The starting design is a 124-residue nanobody that sits on a patch of helices and loops of its target, an Hfx-Cass5 domain-containing integron cassette protein from Shewanella. Every structure and binding effect described here is a computed prediction, not a measurement.

Target sequence: MEVIERVEILENNQLIVVLASGGDPSYQYIYREAAEVNWDNNLKAFKSPPPREWSHSDWFHHIIKVAKNCSINLSLNNETTWVNIPNNVKEQMLVCKNT

Starting nanobody: QVQLVESGGGLVQTGDSLRLSCAASGRTSGVYTMGWFRQAPGKERELVAAIDLYFGRTYYADFAKGRFTISRDNAKNMLYLRMSSLKPEDTAVYYCAASRSPYSRLTESEYNYWGQGTQVTVSS

Here is the predicted structure of the unmutated complex.
Amino acid sequence: MEVIERVEILENNQLIVVLASGGDPSYQYIYREAAEVNWDNNLKAFKSPPPREWSHSDWFHHIIKVAKNCSINLSLNNETTWVNIPNNVKEQMLVCKNT
Amino acid sequence: QVQLVESGGGLVQTGDSLRLSCAASGRTSGVYTMGWFRQAPGKERELVAAIDLYFGRTYYADFAKGRFTISRDNAKNMLYLRMSSLKPEDTAVYYCAASRSPYSRLTESEYNYWGQGTQVTVSS
């Protein structure tokens, strides 16, 4: 179980999902399954590209799903911070896609 | 490696319908887009339609809108192109293509895998 510390849209419009644990070097191998998500070891985060056709919420759910396919179970909690995320986008990210 | 095999081409008359099929095999888990291209004699290969395999979003070239429908069957790893109201100018070799990039609007060079093509000939 990996706790999400922060969800942030960067100034360059990329989405990052920062892990409270700081992650593991093996998380770089997410690229094998992910559409265009990479592990950024400096940020300790999974990082999407800037939106093109997929929205930030689409990229968020893709990060959760592809991490799970790599046996990395990401979870939100009450301490998760949301930086530069509009309220409507946050609501979309919190909608469960797995049902 | 992903292998793509087209079928369903042939000779038809103006106004007919035709369904092309593309069977995908191999390591398909990293494929996020599939599309159909066509190439008429003496012309550059051009996009007909594409579909994002993750969300099912589609894109159509202007000449295809209203006449052609792209669809997929993920369980069978099949891509389809239903073409209706066919015209002589639709005569071409039709290619199935696949990409690791998750966008329905990709350039030709962004497609990683290609089939060998199937001929469609529309007589007047």

Residues are numbered sequentially along each chain, without an antibody numbering scheme. All three binding loops take part. In CDR1, Tyr32 rests against the target's Ala34, Ala35 and His62. In CDR2, Asp52, Tyr54 and Phe55 gather around the target's Trp54, while Arg57 pairs with the target's Asp58. CDR3 sets Pro102 against the target's Trp54 and Trp59, then runs past its charged Glu36, Arg52 and Glu53. Each variant is compared with the current lead, initially this design.

## Variant 1: Y54F

What happens when Y54F removes the hydroxyl from the binder's Tyr54 in CDR2?

Prediction: Binding is essentially unchanged, and the starting design remains the lead. Tyrosine lies against the target's Trp54, His62 and Lys65 and hydrogen-bonds to His62. Phenylalanine loses that bond but keeps the packing and adds His61, suggesting that the ring matters more than the hydroxyl. The binder's Asp52 also settles against the target's Trp54, close to the like-charged Glu53.

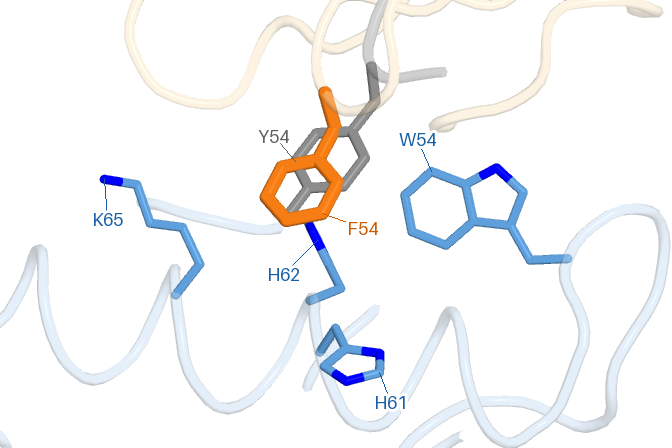
Y54F beside the target's Trp54, His61, His62 and Lys65, with the old side chain gray, the new one orange and target residues blue. Throughout, dashed lines are the polar contacts of just the one model drawn; the discussion ignores those that don't recur across predictions.

## Variant 2: D52N

How does D52N, which turns an acid in CDR2 into an amide, affect binding?

Prediction: Affinity decreases sharply. The binder's Asp52 hydrogen-bonds to the target's Trp54, whereas the asparagine variant has no reliable placement. The side chains are similar in size, so the carboxylate's charge or its strength as a hydrogen-bond acceptor may be what counts.

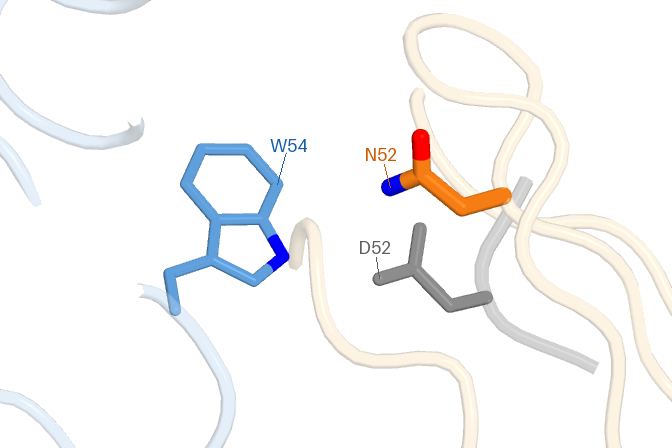
D52N next to the target's Trp54.

## Variant 3: R105K

What follows when R105K exchanges one positive side chain for another in CDR3?

Prediction: Binding is much weaker. The binder's Arg105 makes backbone hydrogen bonds with the target's Arg52 and Glu53, and with lysine the binding position becomes uncertain. Lysine has the same backbone, so those contacts do not readily explain the loss.

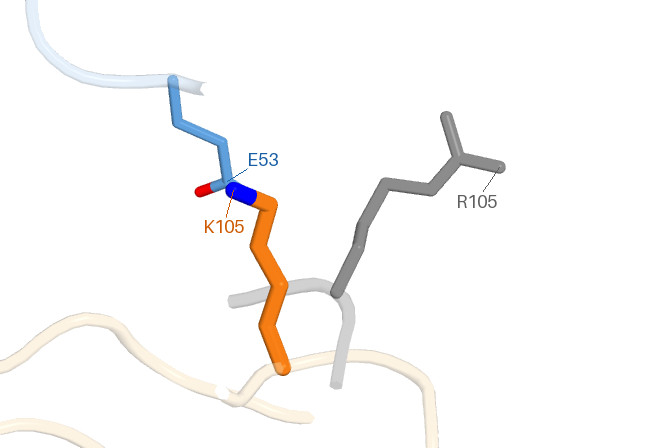
R105K, overlaid on the earlier design's pose, near the target's Glu53.

## Variant 4: R57K

And what does the same exchange do in CDR2, as R57K?

Prediction: Binding is greatly reduced. The binder's Arg57 forms a salt bridge with the target's Asp58 and a hydrogen bond to the backbone of Glu53. The lysine variant finds no dependable fit, perhaps because a single amino group cannot span both partners as arginine's broad guanidinium does.

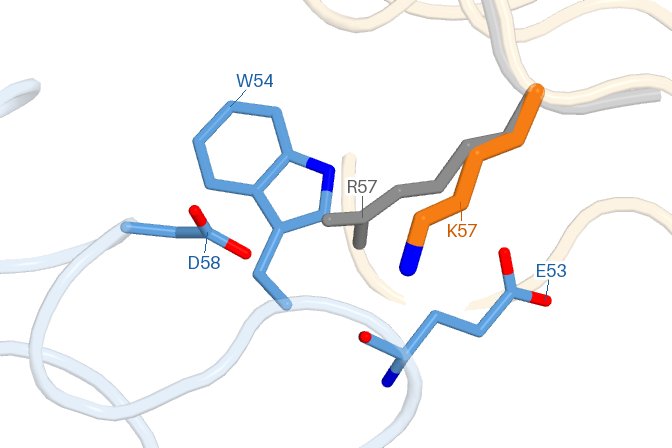
R57K, overlaid on the earlier design's pose, with the target's Glu53, Trp54 and Asp58.

## Variant 5: Y103L

How does the design respond to Y103L, which trades a CDR3 aromatic ring for a branched aliphatic group?

Prediction: Affinity decreases steeply. The binder's Tyr103 lies along the target's Glu36, Arg52 and Glu53 and hydrogen-bonds to Glu36. Leucine leaves the complex poorly defined. It has neither a flat face nor a polar tip, both of which probably suit these charged neighbors.

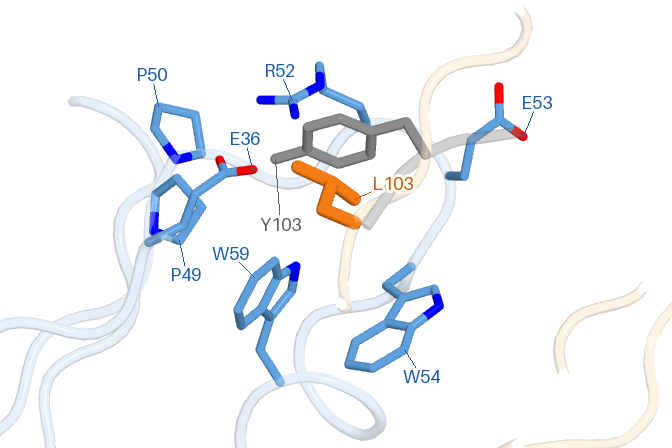
Y103L among the target's Glu36, Pro49, Pro50, Arg52, Glu53, Trp54 and Trp59.

## Variant 6: F55K

What is the effect of F55K, which puts a positive charge in place of a CDR2 ring?

Prediction: Binding is far weaker. The binder's Phe55 presses against the target's Trp54 and Asp58, while the lysine variant cannot be placed with confidence. Lysine could in principle pair with Asp58, but a flexible charged chain is probably a poor substitute for a ring against tryptophan.

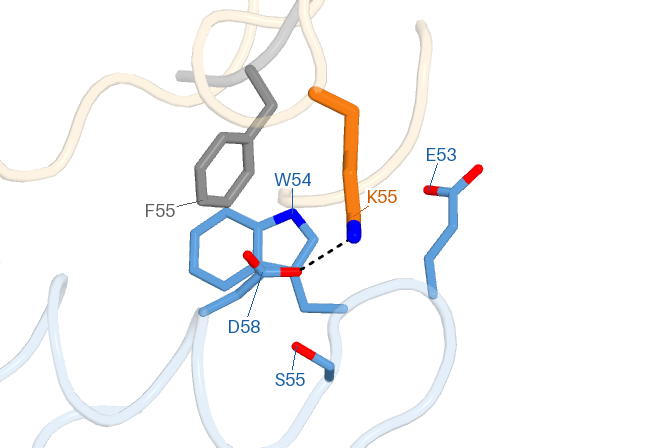
F55K near the target's Glu53, Trp54, Ser55 and Asp58.

## Variant 7: Y54I

What does Y54I do by putting a nonaromatic hydrophobic residue at binder position 54?

Prediction: Binding is reduced. No trustworthy arrangement replaces the tyrosine's contacts with the target's Trp54, His62 and Lys65. Since phenylalanine is tolerated here, the likely problem is the missing ring, whose reach and flat shape isoleucine cannot match.

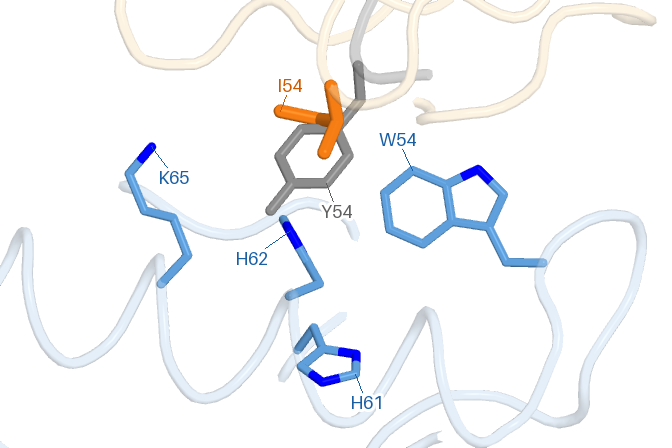
Y54I with the target's Trp54, His61, His62 and Lys65.

## Variant 8: S101E

How does S101E, which adds a negative charge to CDR3, fare?

Prediction: Affinity decreases. The binder's Ser101 only grazes the target's Glu36, and the glutamate variant has no well-defined position. Repulsion between the two acids is a plausible cause.

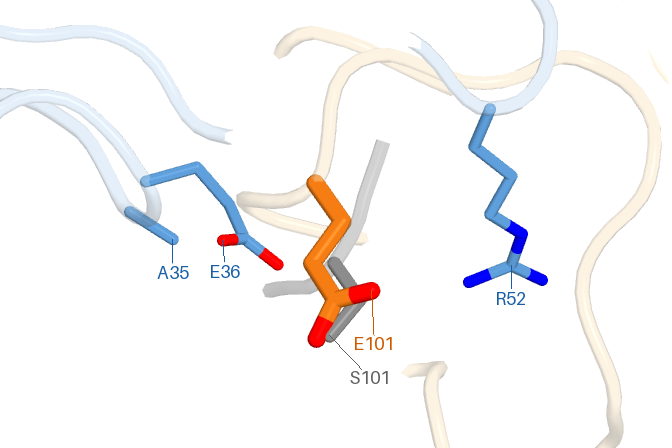
S101E beside the target's Ala35, Glu36 and Arg52.

## Variant 9: S104Y

What comes of S104Y, which swaps a small CDR3 residue for a large one?

Prediction: Binding is weaker. The binder's Ser104 hydrogen-bonds to the target's Glu53 through both backbone and side chain. With tyrosine, the model no longer settles on a fit. Its hydroxyl sits much farther from the backbone, probably too far to serve the same partner.

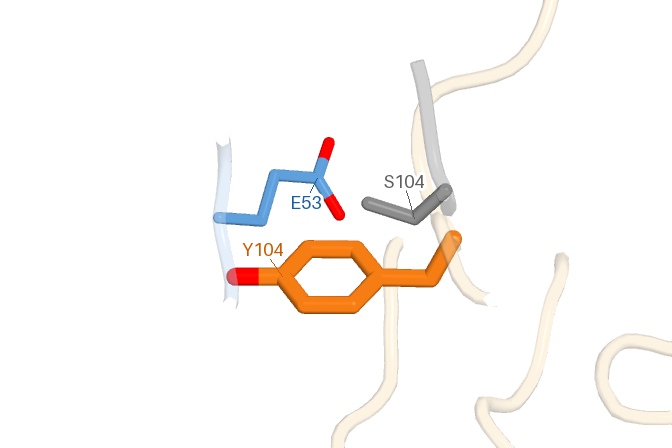
S104Y next to the target's Glu53.

## Variant 10: S29N

How does S29N, a replacement at the edge of the interface in CDR1, affect the design?

Prediction: Binding is reduced. The binder's Ser29 makes only glancing contact with the target's Glu33, yet asparagine leaves the nanobody's placement in doubt. So light a contact offers little explanation.

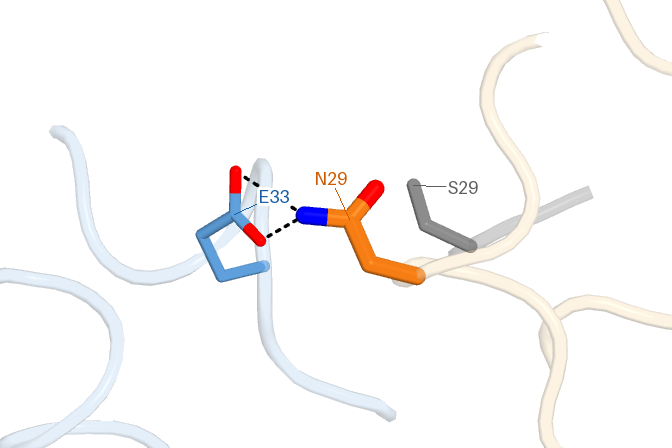
S29N next to the target's Glu33.

## Variant 11: F55Y

What happens when F55Y adds a hydroxyl to the binder's Phe55?

Prediction: Affinity decreases markedly. Phenylalanine packs against the target's Trp54 and Asp58, but the tyrosine variant yields no convincing complex. The ring is retained, so the original contacts do not account for this result.

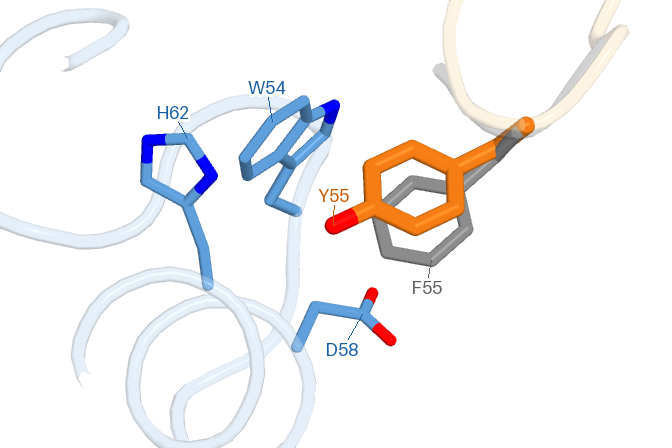
F55Y, overlaid on the earlier design's pose, with the target's Trp54, Asp58 and His62.

## Variant 12: S29D

What does S29D, an acid at binder position 29, do?

Prediction: Binding is much weaker. The serine's faint contact with the target's Glu33 gives way to an unresolved binding position. Aspartate does more harm than the similarly sized asparagine, which suggests that repulsion from Glu33 adds to the cost of losing serine.

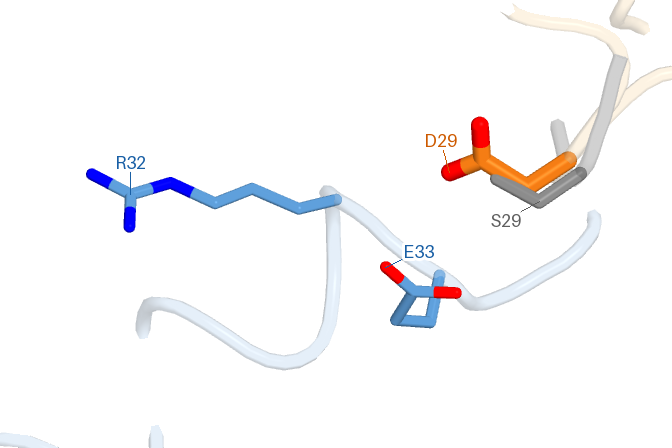
S29D, overlaid on the earlier design's pose, near the target's Arg32 and Glu33.

## Variant 13: Y103W

How does Y103W, a larger aromatic residue at binder position 103, compare?

Prediction: Binding is strongly reduced. Tyrosine bonds to the target's Glu36 while packing along Arg52 and Glu53, and the tryptophan variant has no secure placement. Taken with the leucine result, this suggests that the site favors tyrosine's particular shape and hydroxyl position.

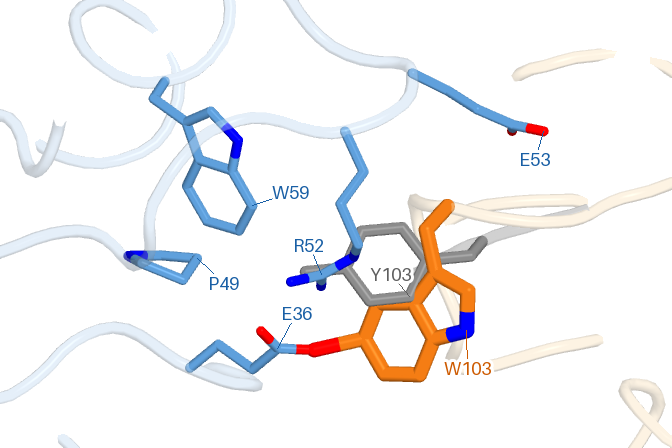
Y103W among the target's Glu36, Pro49, Arg52, Glu53 and Trp59.

## Variant 14: S104T

What is the effect of S104T, which adds a methyl group at binder position 104?

Prediction: Affinity increases, and this variant becomes the current lead. Threonine keeps serine's backbone and side-chain hydrogen bonds to the target's Glu53, so no new contact explains the gain. Unlike tyrosine, it holds its hydroxyl close to the backbone, and its branch may steady the loop.

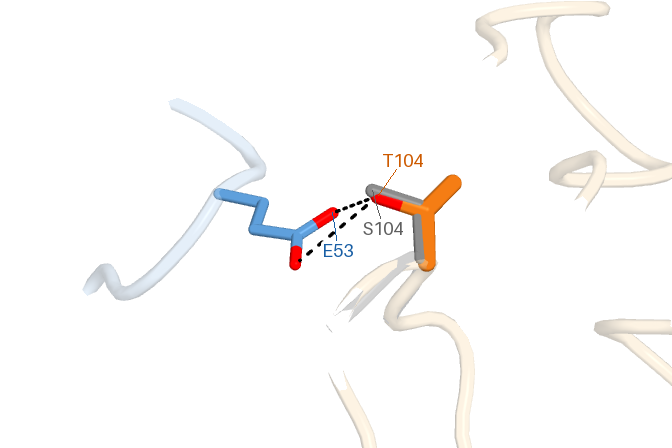
S104T next to the target's Glu53.

## Variant 15: F55Y

What does F55Y do in the lead that now carries S104T?

Prediction: Binding is about the same, so the replacement is not kept. Tyrosine preserves the packing against the target's Trp54 and Asp58 and adds a hydrogen bond to the backbone of Asp58, with no clear benefit. The contrast with its earlier large loss suggests that the effect depends on the rest of the design.

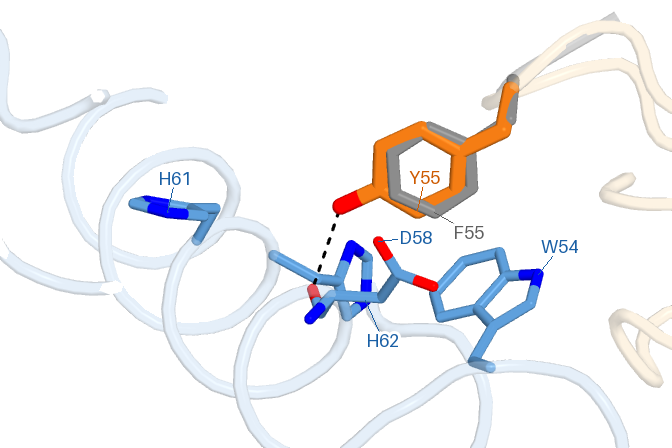
F55Y with the target's Trp54, Asp58, His61 and His62.

## Variant 16: S101R

How does S101R, a positive charge at binder position 101, affect binding?

Prediction: Binding is stronger, and S101R joins S104T in the lead. Serine, which by now hydrogen-bonds to the target's Glu36, gives way to an arginine that forms a salt bridge with it. That attraction apparently outweighs the nearby positive charge of the target's Arg52, consistent with glutamate's loss at this position.

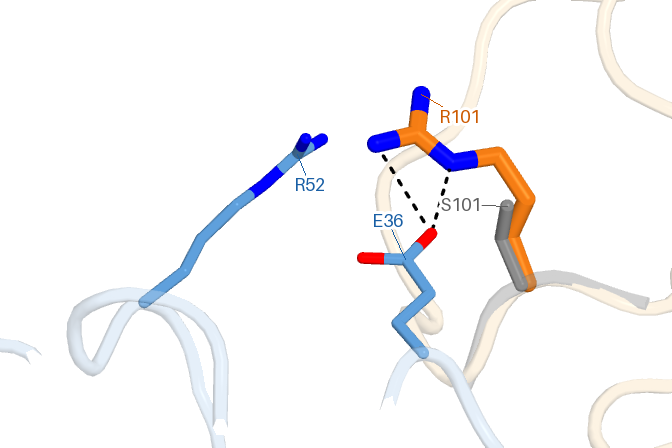
S101R with the target's Glu36 and Arg52.

## Variant 17: P102H

What follows when P102H replaces the proline in CDR3?

Prediction: Affinity decreases greatly. The binder's Pro102 nestles against the target's Ala35, Glu36, Trp54 and Trp59, and its backbone bonds to Trp54. Histidine makes new hydrogen bonds to the target's Glu36 and His62 but loses the Trp54 bond and the Ala35 contact.

The binder's Arg100 and Arg101 gain some packing, but its Ser29 and Tyr32 lose contacts with the target's Glu33, and Tyr32 also leaves Ala35. The binder's Asp52 ends up near the target's like-charged Glu53. Proline's compact, rigid ring probably lets the surrounding loops seat properly.

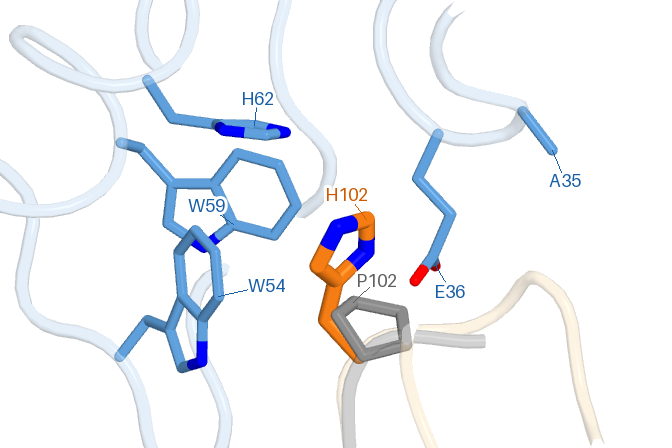
P102H among the target's Ala35, Glu36, Trp54, Trp59 and His62.

## Variant 18: Y32T

What does Y32T, which shortens a CDR1 side chain, do?

Prediction: Binding is far weaker. In the current lead, Tyr32 hydrogen-bonds to the backbone of the target's Glu33 and packs against Glu33, Ala34, Ala35, Trp54 and His62. Threonine, apparently too short, keeps no lasting contact. A new bond from the binder's Arg100 to the backbone of the target's Arg32 does not compensate.

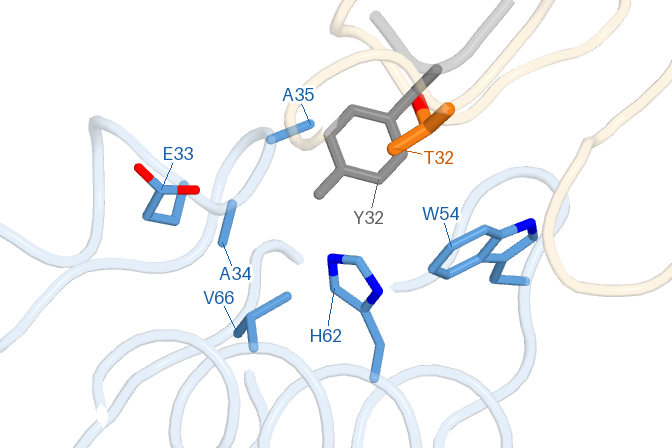
Y32T with the target's Glu33, Ala34, Ala35, Trp54, His62 and Val66.

## Variant 19: Y54F

How does Y54F fare in the lead carrying S101R/S104T?

Prediction: Binding is improved, and the replacement is kept. In this lead, the binder's Tyr54 packs against the target's Trp54 and His62 without a hydrogen bond. Phenylalanine retains that packing and also touches Lys65. Removing the hydroxyl may help now because, unlike in the starting design, it has no bond to lose.

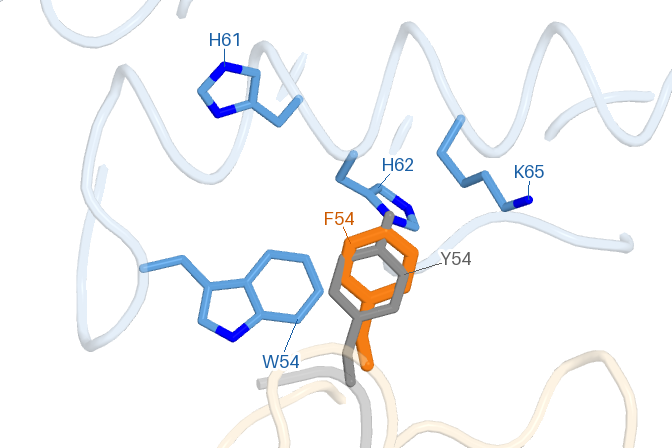
Y54F beside the target's Trp54, His61, His62 and Lys65.

## The resulting design

The best design carries Y54F/S101R/S104T. Its predicted binding is much stronger than that of the starting nanobody, and its interface is modelled with confidence.

Final nanobody: QVQLVESGGGLVQTGDSLRLSCAASGRTSGVYTMGWFRQAPGKERELVAAIDLFFGRTYYADFAKGRFTISRDNAKNMLYLRMSSLKPEDTAVYYCAASRRPYTRLTESEYNYWGQGTQVTVSS

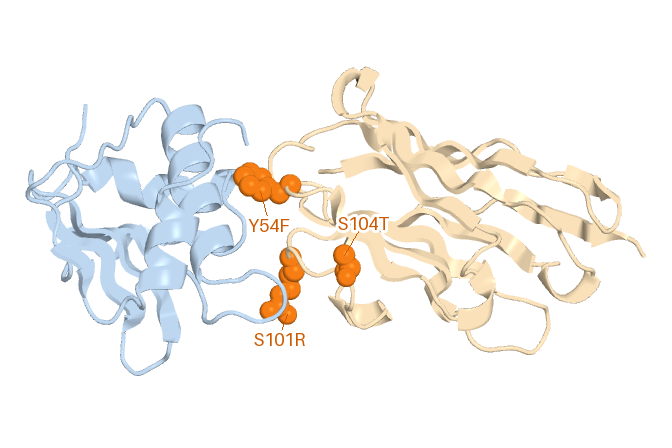
The whole final complex, with the target pale blue, the binder pale orange and side chains that differ from the start as orange spheres.

## What this target wants from a binder

The predictions favor close packing around the target's Trp54 and His62. The binder supplies it with a long aromatic Tyr32, a compact Pro102 and rings at positions 54 and 55. Phenylalanine is the preferred choice at both of these last two, as tyrosine at 55 is neutral at best. The binder's Asp52 adds a hydrogen bond to Trp54 and is best left as an acid.

Around that core, the predictions favor well-matched partners for the target's acids. The binder's Arg57 pairs with Asp58, its Arg101 and Tyr103 engage Glu36, and its Ser29 bonds to Glu33. For the target's Glu53, they favor a short hydroxyl side chain at binder position 104, preferably threonine, with Arg105 alongside.

They disfavor acids at binder positions 29 and 101, bulky rings at 102 and 104, and nonaromatic residues at 32, 54, 55 and 103. Even conservative replacements, such as lysine for Arg57 or Arg105, asparagine for Asp52 and tryptophan for Tyr103, carry large predicted losses. An extra hydrogen bond does not by itself ensure stronger predicted binding, and a replacement's effect can change as the rest of the binder changes.